User: What surface does this nanobody cover on its target, a two-component transcriptional regulator from Pseudomonadota?

Target: MDTLTLDPSSHRVTVDGEALEMGPTEFRLLHFFMTHPERVYSRSQLLDRVWGRNTYVEERTVDVHILRLRKVLAPSGCDRFVQTVRGAGYRFSLQA

Starting binder: QGQLVESGGGLVQPGGSLRLSCADAGDNFIVLAEAWYRQAPGKERELVARIEEDGSTAYADFVKGRFTISRDNAKSTLYLQMNSLKPEDTAMYYCARLSIPPDTGIISLYWGQGTRVTVSA

Here is the predicted structure of the unmutated complex.
Amino acid sequence: MDTLTLDPSSHRVTVDGEALEMGPTEFRLLHFFMTHPERVYSRSQLLDRVWGRNTYVEERTVDVHILRLRKVLAPSGCDRFVQTVRGAGYRFSLQA
Amino acid sequence: QGQLVESGGGLVQPGGSLRLSCADAGDNFIVLAEAWYRQAPGKERELVARIEEDGSTAYADFVKGRFTISRDNAKSTLYLQMNSLKPEDTAMYYCARLSIPPDTGIISLYWGQGTRVTVSA
């Protein structure tokens, strides 16, 4: 059974002990999602929480990093936990 | 760090009941979410029920009030009470947990090995 872990101190993400390589933004997105499961976050909420307040990054940038995060997770199948909620945003859910 | 161990599965007649348990050995961590999933042969794993940190519950549509998820935090045990079982409920049932140990901060989503439920005449 696949075990997904995220270690904030070492900045490591593993599935069944195998490291996944991802950029720093993808790591911060996954960290936020895994610590706030089952709740829907809009793109603007994700900007505030993951990029920080006072960022001037466009909301569509969130979509780019979601796609990159899903790409990194796809070989393990863990991408299914990062879900699009049409008209509302994104969610990390055990409903894969 | 534990392994989730499911129990309570078995063979039961249609209309019968089973209570599934999912236990974790002795960990002292924050449980963010727990869920029961099932997987019938040749099918994808699907959510049955979930319970969040605050006790909020959600159920898949096919449950239709027949199953109840609950948690005993003192025993670190997750339950699924299954009533009015149907042949289509036949599957391997898994528990899943998303948790953080307070001492390390490592966030983990992990699964049990499963317990088999067979509903047949």
């Amino acid at each position: 059974m696949d075990t997904l872990t995220l270690d904030p101190s070492s900045h490591r993400v593993t599935v069944d002990g195998e490291a996944l390589e991802m950029g720093p933004t993808e790591f911060r997105l996954l960290h936020f999602f895994m610590t706030h499961p089952e709740r829907v976050y809009s793109r603007s909420q994700l900007l505030d929480r993951v990029w920080g307040r006072n960022t001037y990054v466009e909301e569509r940038t969130v979509d780019v990093h979601i796609l990159r995060l899903r790409k990194v997770l796809a070989p393990s199948g863990c991408d299914r936990f990062v879900q699009t909620v049409r008209g509302a945003g994104y969610r990390f859910s055990l409903q894969a | 760090q534990g392994q989730l161990v499911e129990s309570g599965g078995g063979l039961v007649q249609p209309g019968g009941s089973l209570r599934l348990s999912c236990a974790d050995a002795g960990d002292n961590f924050i449980v963010l979410a727990e869920a029961w999933y099932r997987q019938a042969p040749g099918k994808e794993r699907e959510l049955v029920a979930r319970i969040e940190e605050d006790g909020s519950t959600a159920y898949a549509d096919f449950v239709k009030g027949r199953f109840t998820i609950s948690r005993d935090n003192a025993k670190s045990t997750l339950y699924l009470q299954m009533n009015s079982l149907k042949p289509e409920d036949t599957a391997m049932y898994y528990c899943a947990r998303l948790s953080i140990p307070p001492d390390t901060g490592i966030i983990s989503l992990y699964w049990g090995q499963g317990t088999r439920v067979t509903v047949s005449a």

Advisor: It covers the target's N-terminal strand, a hydrophobic patch around Met34, Phe81 and Leu94, and nearby loops. In the binder's CDR3 loop, Ile107 and Leu109 form backbone hydrogen bonds with target Leu6 and Leu4, respectively. Numbering is sequential along each chain. All structures and outcomes here are computed and would need experimental confirmation.

User: With the starting design as the reference, what is the verdict on I107T with S108Y?

Advisor: Predicted to be detrimental. Binder Thr107 keeps the backbone bond and target Met34 contact but loses Thr35, while binder Tyr108 settles against target Thr5. Reduced hydrophobic surface at 107 may be the cost.

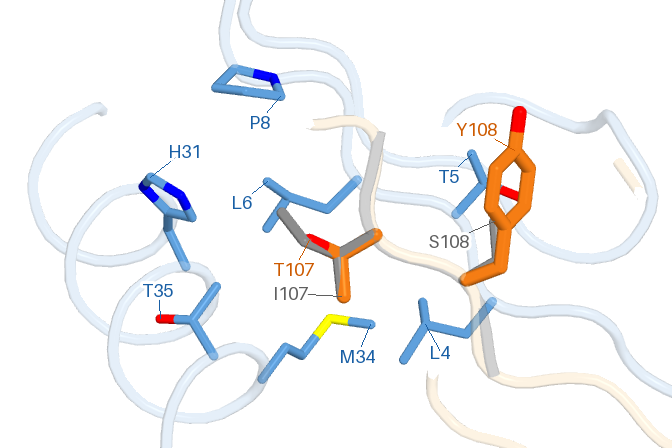
I107T and S108Y near target Thr5, Met34 and Thr35, with old side chains gray, new ones orange and target residues blue. Dashes in these pictures mark polar contacts in a single prediction; the text goes by what most predictions agree on, which may be fewer bonds.

User: Is the effect of L32I with L98R positive, negative or null?

Advisor: Strongly negative, by prediction. The original leucines cover target Met34, Thr35 and Pro37, and this candidate cannot be placed reliably. A charge at 98 may suit that largely nonpolar surface poorly.

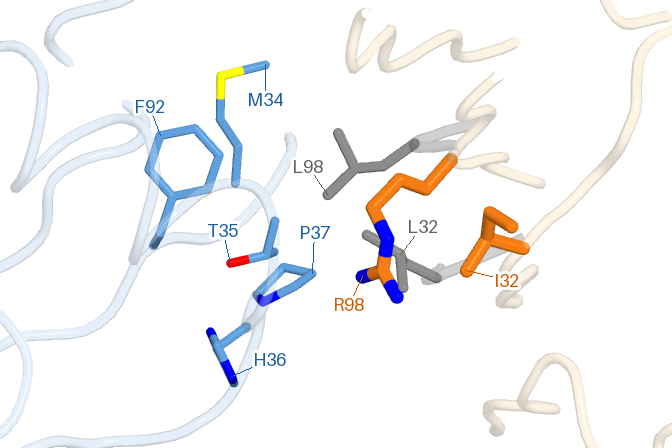
L98R and L32I near target Met34, Thr35 and Pro37.

User: My colleague thinks D103T with I106T binds more poorly. Is that true?

Advisor: No, predicted binding is comparable, and the reference stays. Binder residue 103 makes no lasting contact either way, while 106 trades target Asp7 for Thr5, which also gains a hydrogen bond from binder Ser108.

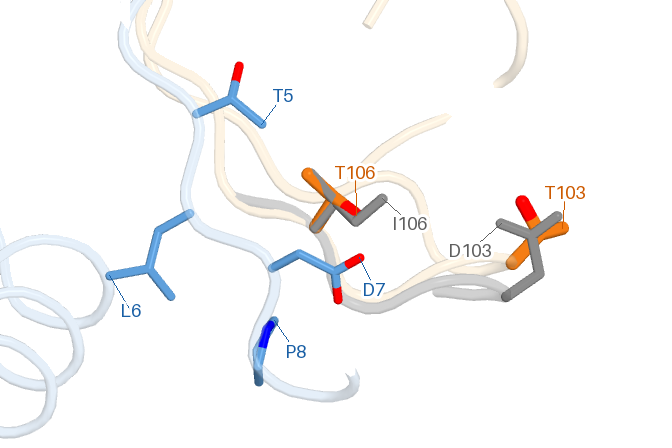
I106T and D103T with target Thr5 and Asp7.

User: Is binding preserved with S108R and L109I?

Advisor: No, it is predicted to fall. Binder Arg108 reaches target Thr3 and Thr5, and binder Ile109 adds packing against target Leu4 and Phe92. These gains do not explain the decline.

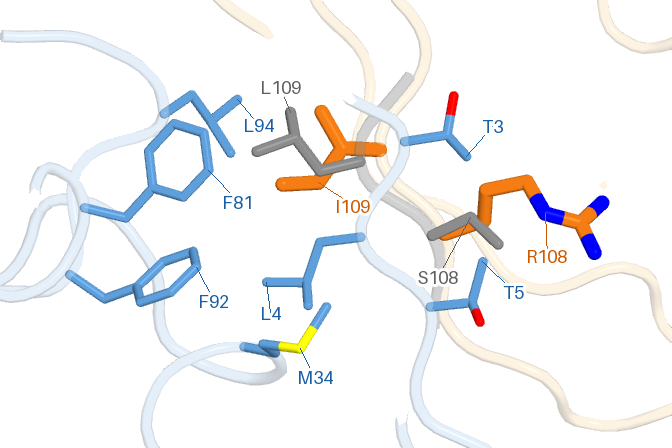
L109I and S108R near target Thr3, Leu4, Thr5 and Phe92.

User: Is G105I with L109N predicted to bind more strongly?

Advisor: No, far more weakly, with no dependable binding geometry. Binder Gly105 only grazes the target, but Leu109 rests against target Phe81 and Leu94, where polar asparagine is probably unwelcome.

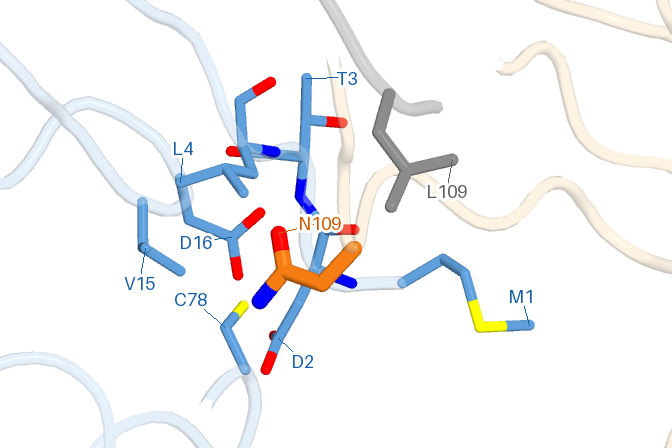
L109N laid onto the reference pose, with target Asp2, Leu4 and Cys78.

User: Consider A33P with I107F. Does it raise, lower or preserve binding?

Advisor: It lowers predicted binding sharply, leaving the placement uncertain. In the reference, binder Ala33 skims target Pro37, and binder Ile107 covers target Met34 and Thr35. Proline might distort CDR1, but neither substitution is tested alone.

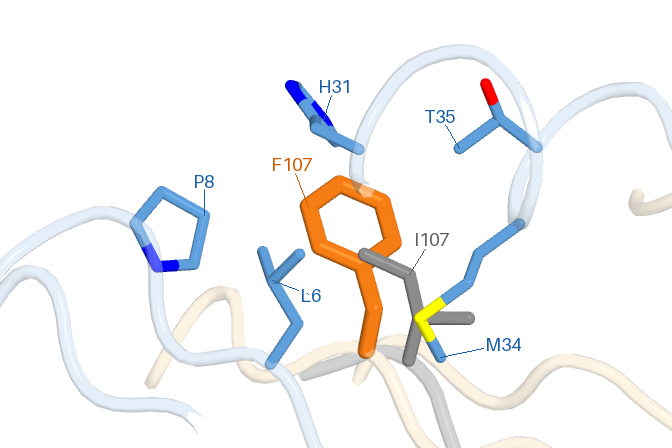
I107F near target Leu6, Met34 and Thr35.

User: Verdict on I106Y with L109V?

Advisor: Detrimental, as modelled. Binder Tyr106 adds target Thr5 to its Asp7 contact, while binder Val109 keeps its backbone bond but loses target Phe81. Valine may be too short to span the patch.

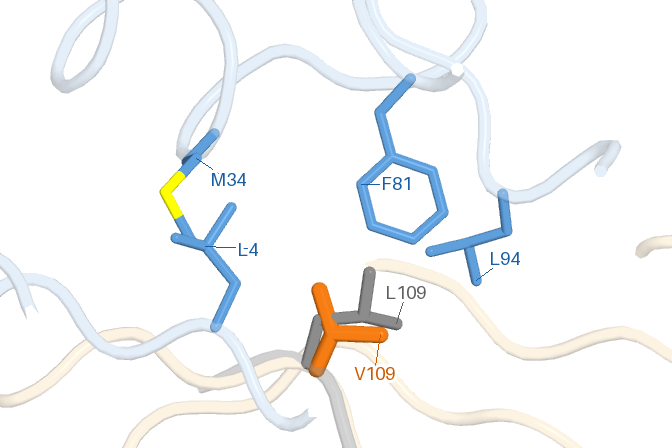
L109V near target Leu4, Phe81 and Leu94.

User: Is the effect of I30A with S108I positive, negative or null?

Advisor: Positive in the prediction, so this becomes the reference. Binder Ile108 lies against target Thr5, which serine only brushes, and binder Trp111 gains a backbone-to-backbone bond with target Asp2. Binder residue 30 has no stable contact before or after. Beta-branched isoleucine may favor strand pairing, though either substitution could contribute.

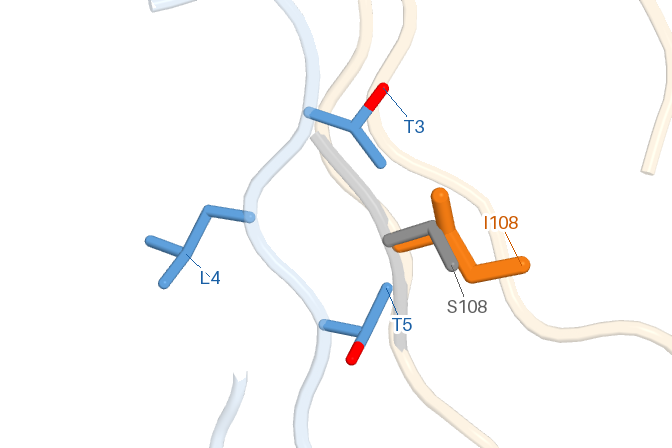
S108I near target Thr3, Leu4 and Thr5.

User: My colleague expects I106W with I107W to bind more poorly. Do you agree?

Advisor: Yes, predicted binding is much poorer. The isoleucines contact target Asp7, Met34 and Thr35, whereas this candidate finds no trustworthy fit. Adjacent tryptophans may be hard to accommodate.

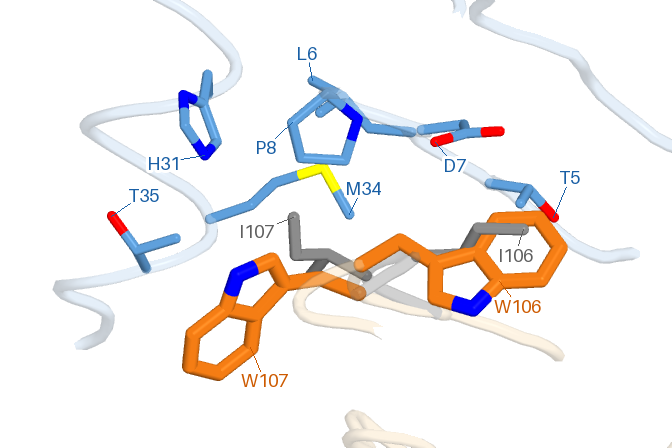
I107W and I106W near target Asp7, Met34 and Thr35.

User: Is binding preserved with E52L, I100Q and I107L?

Advisor: Preserved and improved, as computed, making this the reference. Binder Leu107 adds packing against target Leu6. Binder residue 52 exchanges a salt bridge to target Arg39 for contact with Glu38, and binder residue 100 stays peripheral. Binder Arg50 loses its salt bridge to target Glu38, and binder Ile108 its contact with target Thr5. Better packing may outweigh these losses.

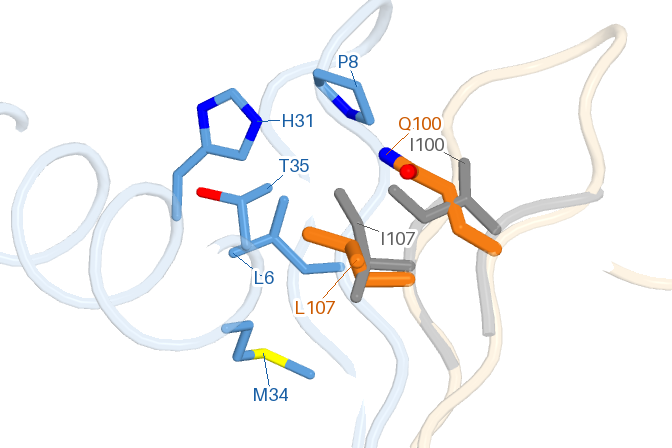
I107L and I100Q near target Leu6, Met34 and Thr35.

User: Is L32I with A35I predicted to bind more strongly?

Advisor: Yes, and both carry forward. Binder Ile32 firms up a glancing contact with target Pro37, while binder Ile35 reaches beyond target Leu94 to Gln95. Binder Ile108 also regains target Thr5. The new side chains plausibly fill gaps against the target's loops.

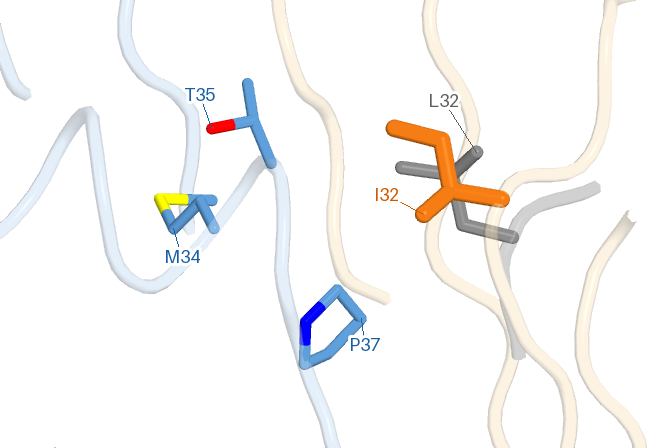
L32I near target Met34, Thr35 and Pro37.

User: Consider L107Y with Y110R. Does it raise, lower or preserve binding?

Advisor: It raises predicted binding and becomes the reference. Binder Tyr107 keeps leucine's contacts and adds target Pro8 and His31, suggesting that its ring covers this site more fully. Binder Arg110 meets target Thr3 as tyrosine does, and binder Trp111 gains contact with that threonine and backbone pairing with target Asp2.

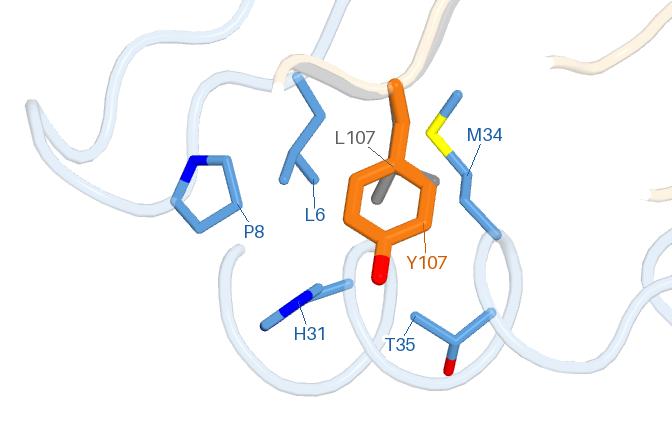
L107Y near target Leu6, Pro8 and His31.

User: Verdict on I35A, Y107I and R110Y together?

Advisor: Predicted to be highly detrimental. These reversions give up target Glu38 and Gln95 at binder position 35, target Leu6, Pro8 and His31 packing at 107, and most contact with target Thr3 at 110. The reduced coverage probably accounts for the drop.

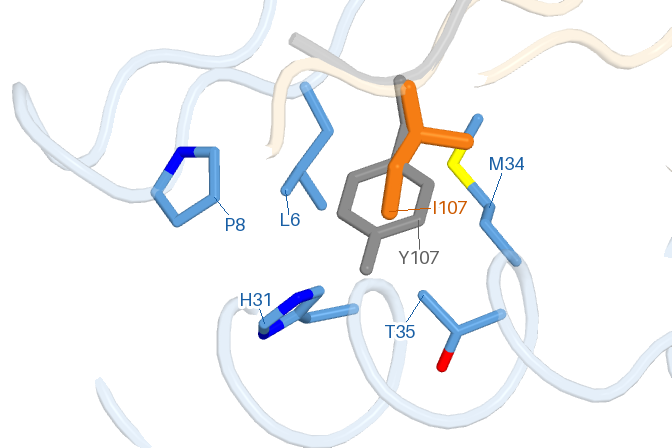
Y107I near target Leu6, Pro8 and His31.

User: Is the effect of I35P with G105L positive, negative or null?

Advisor: Strongly negative, as modelled. Binder Pro35 keeps target Leu94 but loses Glu38 and Gln95, and binder Leu47 loses its hydrogen bond to that glutamine. Gains such as binder Leu105 meeting target Pro8 do not compensate. Proline, lacking a backbone NH, may disturb the binder's strand.

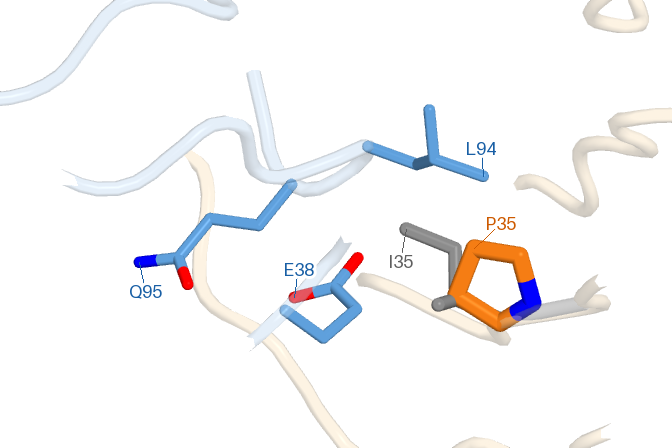
I35P near target Glu38, Leu94 and Gln95.

User: My colleague suspects that I35A, L52T and Y107V together weaken binding. Is that so?

Advisor: Yes, the prediction agrees. Binder Val107 keeps its backbone bond, but its side chain meets only target Met34, and binder Ala35 only target Leu94. Target Glu38 gains contact with binder Thr52 and a salt bridge from binder Arg50, apparently too little to replace the lost packing.

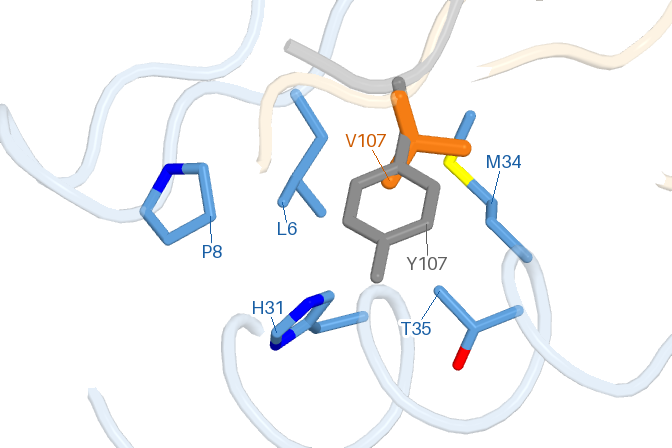
Y107V near target Leu6, His31 and Met34.

User: Is binding preserved with R50M, I108H and L109A?

Advisor: No, it is predicted to fall steeply. Binder Met50 and His108 still meet target Glu38 and Thr5, respectively. Binder Ala109 retains its backbone bond but loses packing against target Leu4, Phe81, Phe92 and Leu94. Vacating that hydrophobic pocket is the likeliest cause.

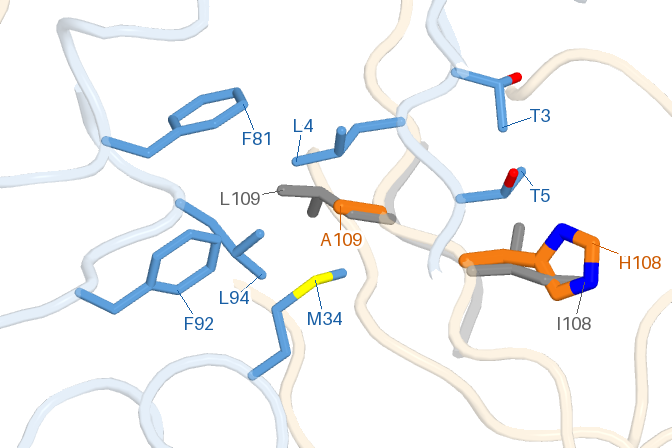
L109A and I108H near target Leu4, Thr5, Phe81 and Leu94.

User: Which candidate is best overall?

Advisor: The one that adds L107Y and Y110R, with a confidently modelled interface and far better predicted binding than the start. Altogether it carries I30A, L32I, A35I, E52L, I100Q, I107Y, S108I and Y110R.

Final binder: QGQLVESGGGLVQPGGSLRLSCADAGDNFAVIAEIWYRQAPGKERELVARILEDGSTAYADFVKGRFTISRDNAKSTLYLQMNSLKPEDTAMYYCARLSQPPDTGIYILRWGQGTRVTVSA

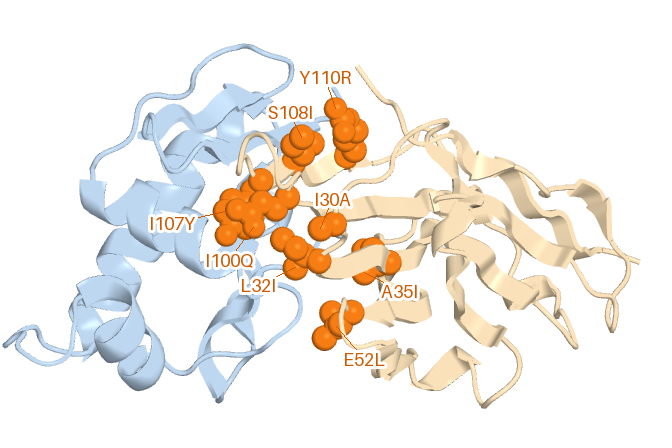
The final complex, with the target pale blue, the binder pale orange and side chains that differ from the start as orange spheres.

User: What does this target want from a binder?

Advisor: The predictions favor a binder strand paired with the target's N-terminal segment through positions 107, 109 and 111. Tyrosine suits 107, spanning target Leu6, Pro8, His31, Met34 and Thr35. Leucine suits 109, in the pocket around target Phe81, and binder Trp111 covers the target's N terminus. Isoleucines at binder 32, 35 and 108 extend the packing to target Pro37, Gln95 and Thr5.

The predictions argue against small side chains at binder 107, replacing Leu109, charge at 98, proline at 33 or 35, and paired tryptophans at 106 and 107. Because every candidate combines substitutions, these individual preferences remain inferences.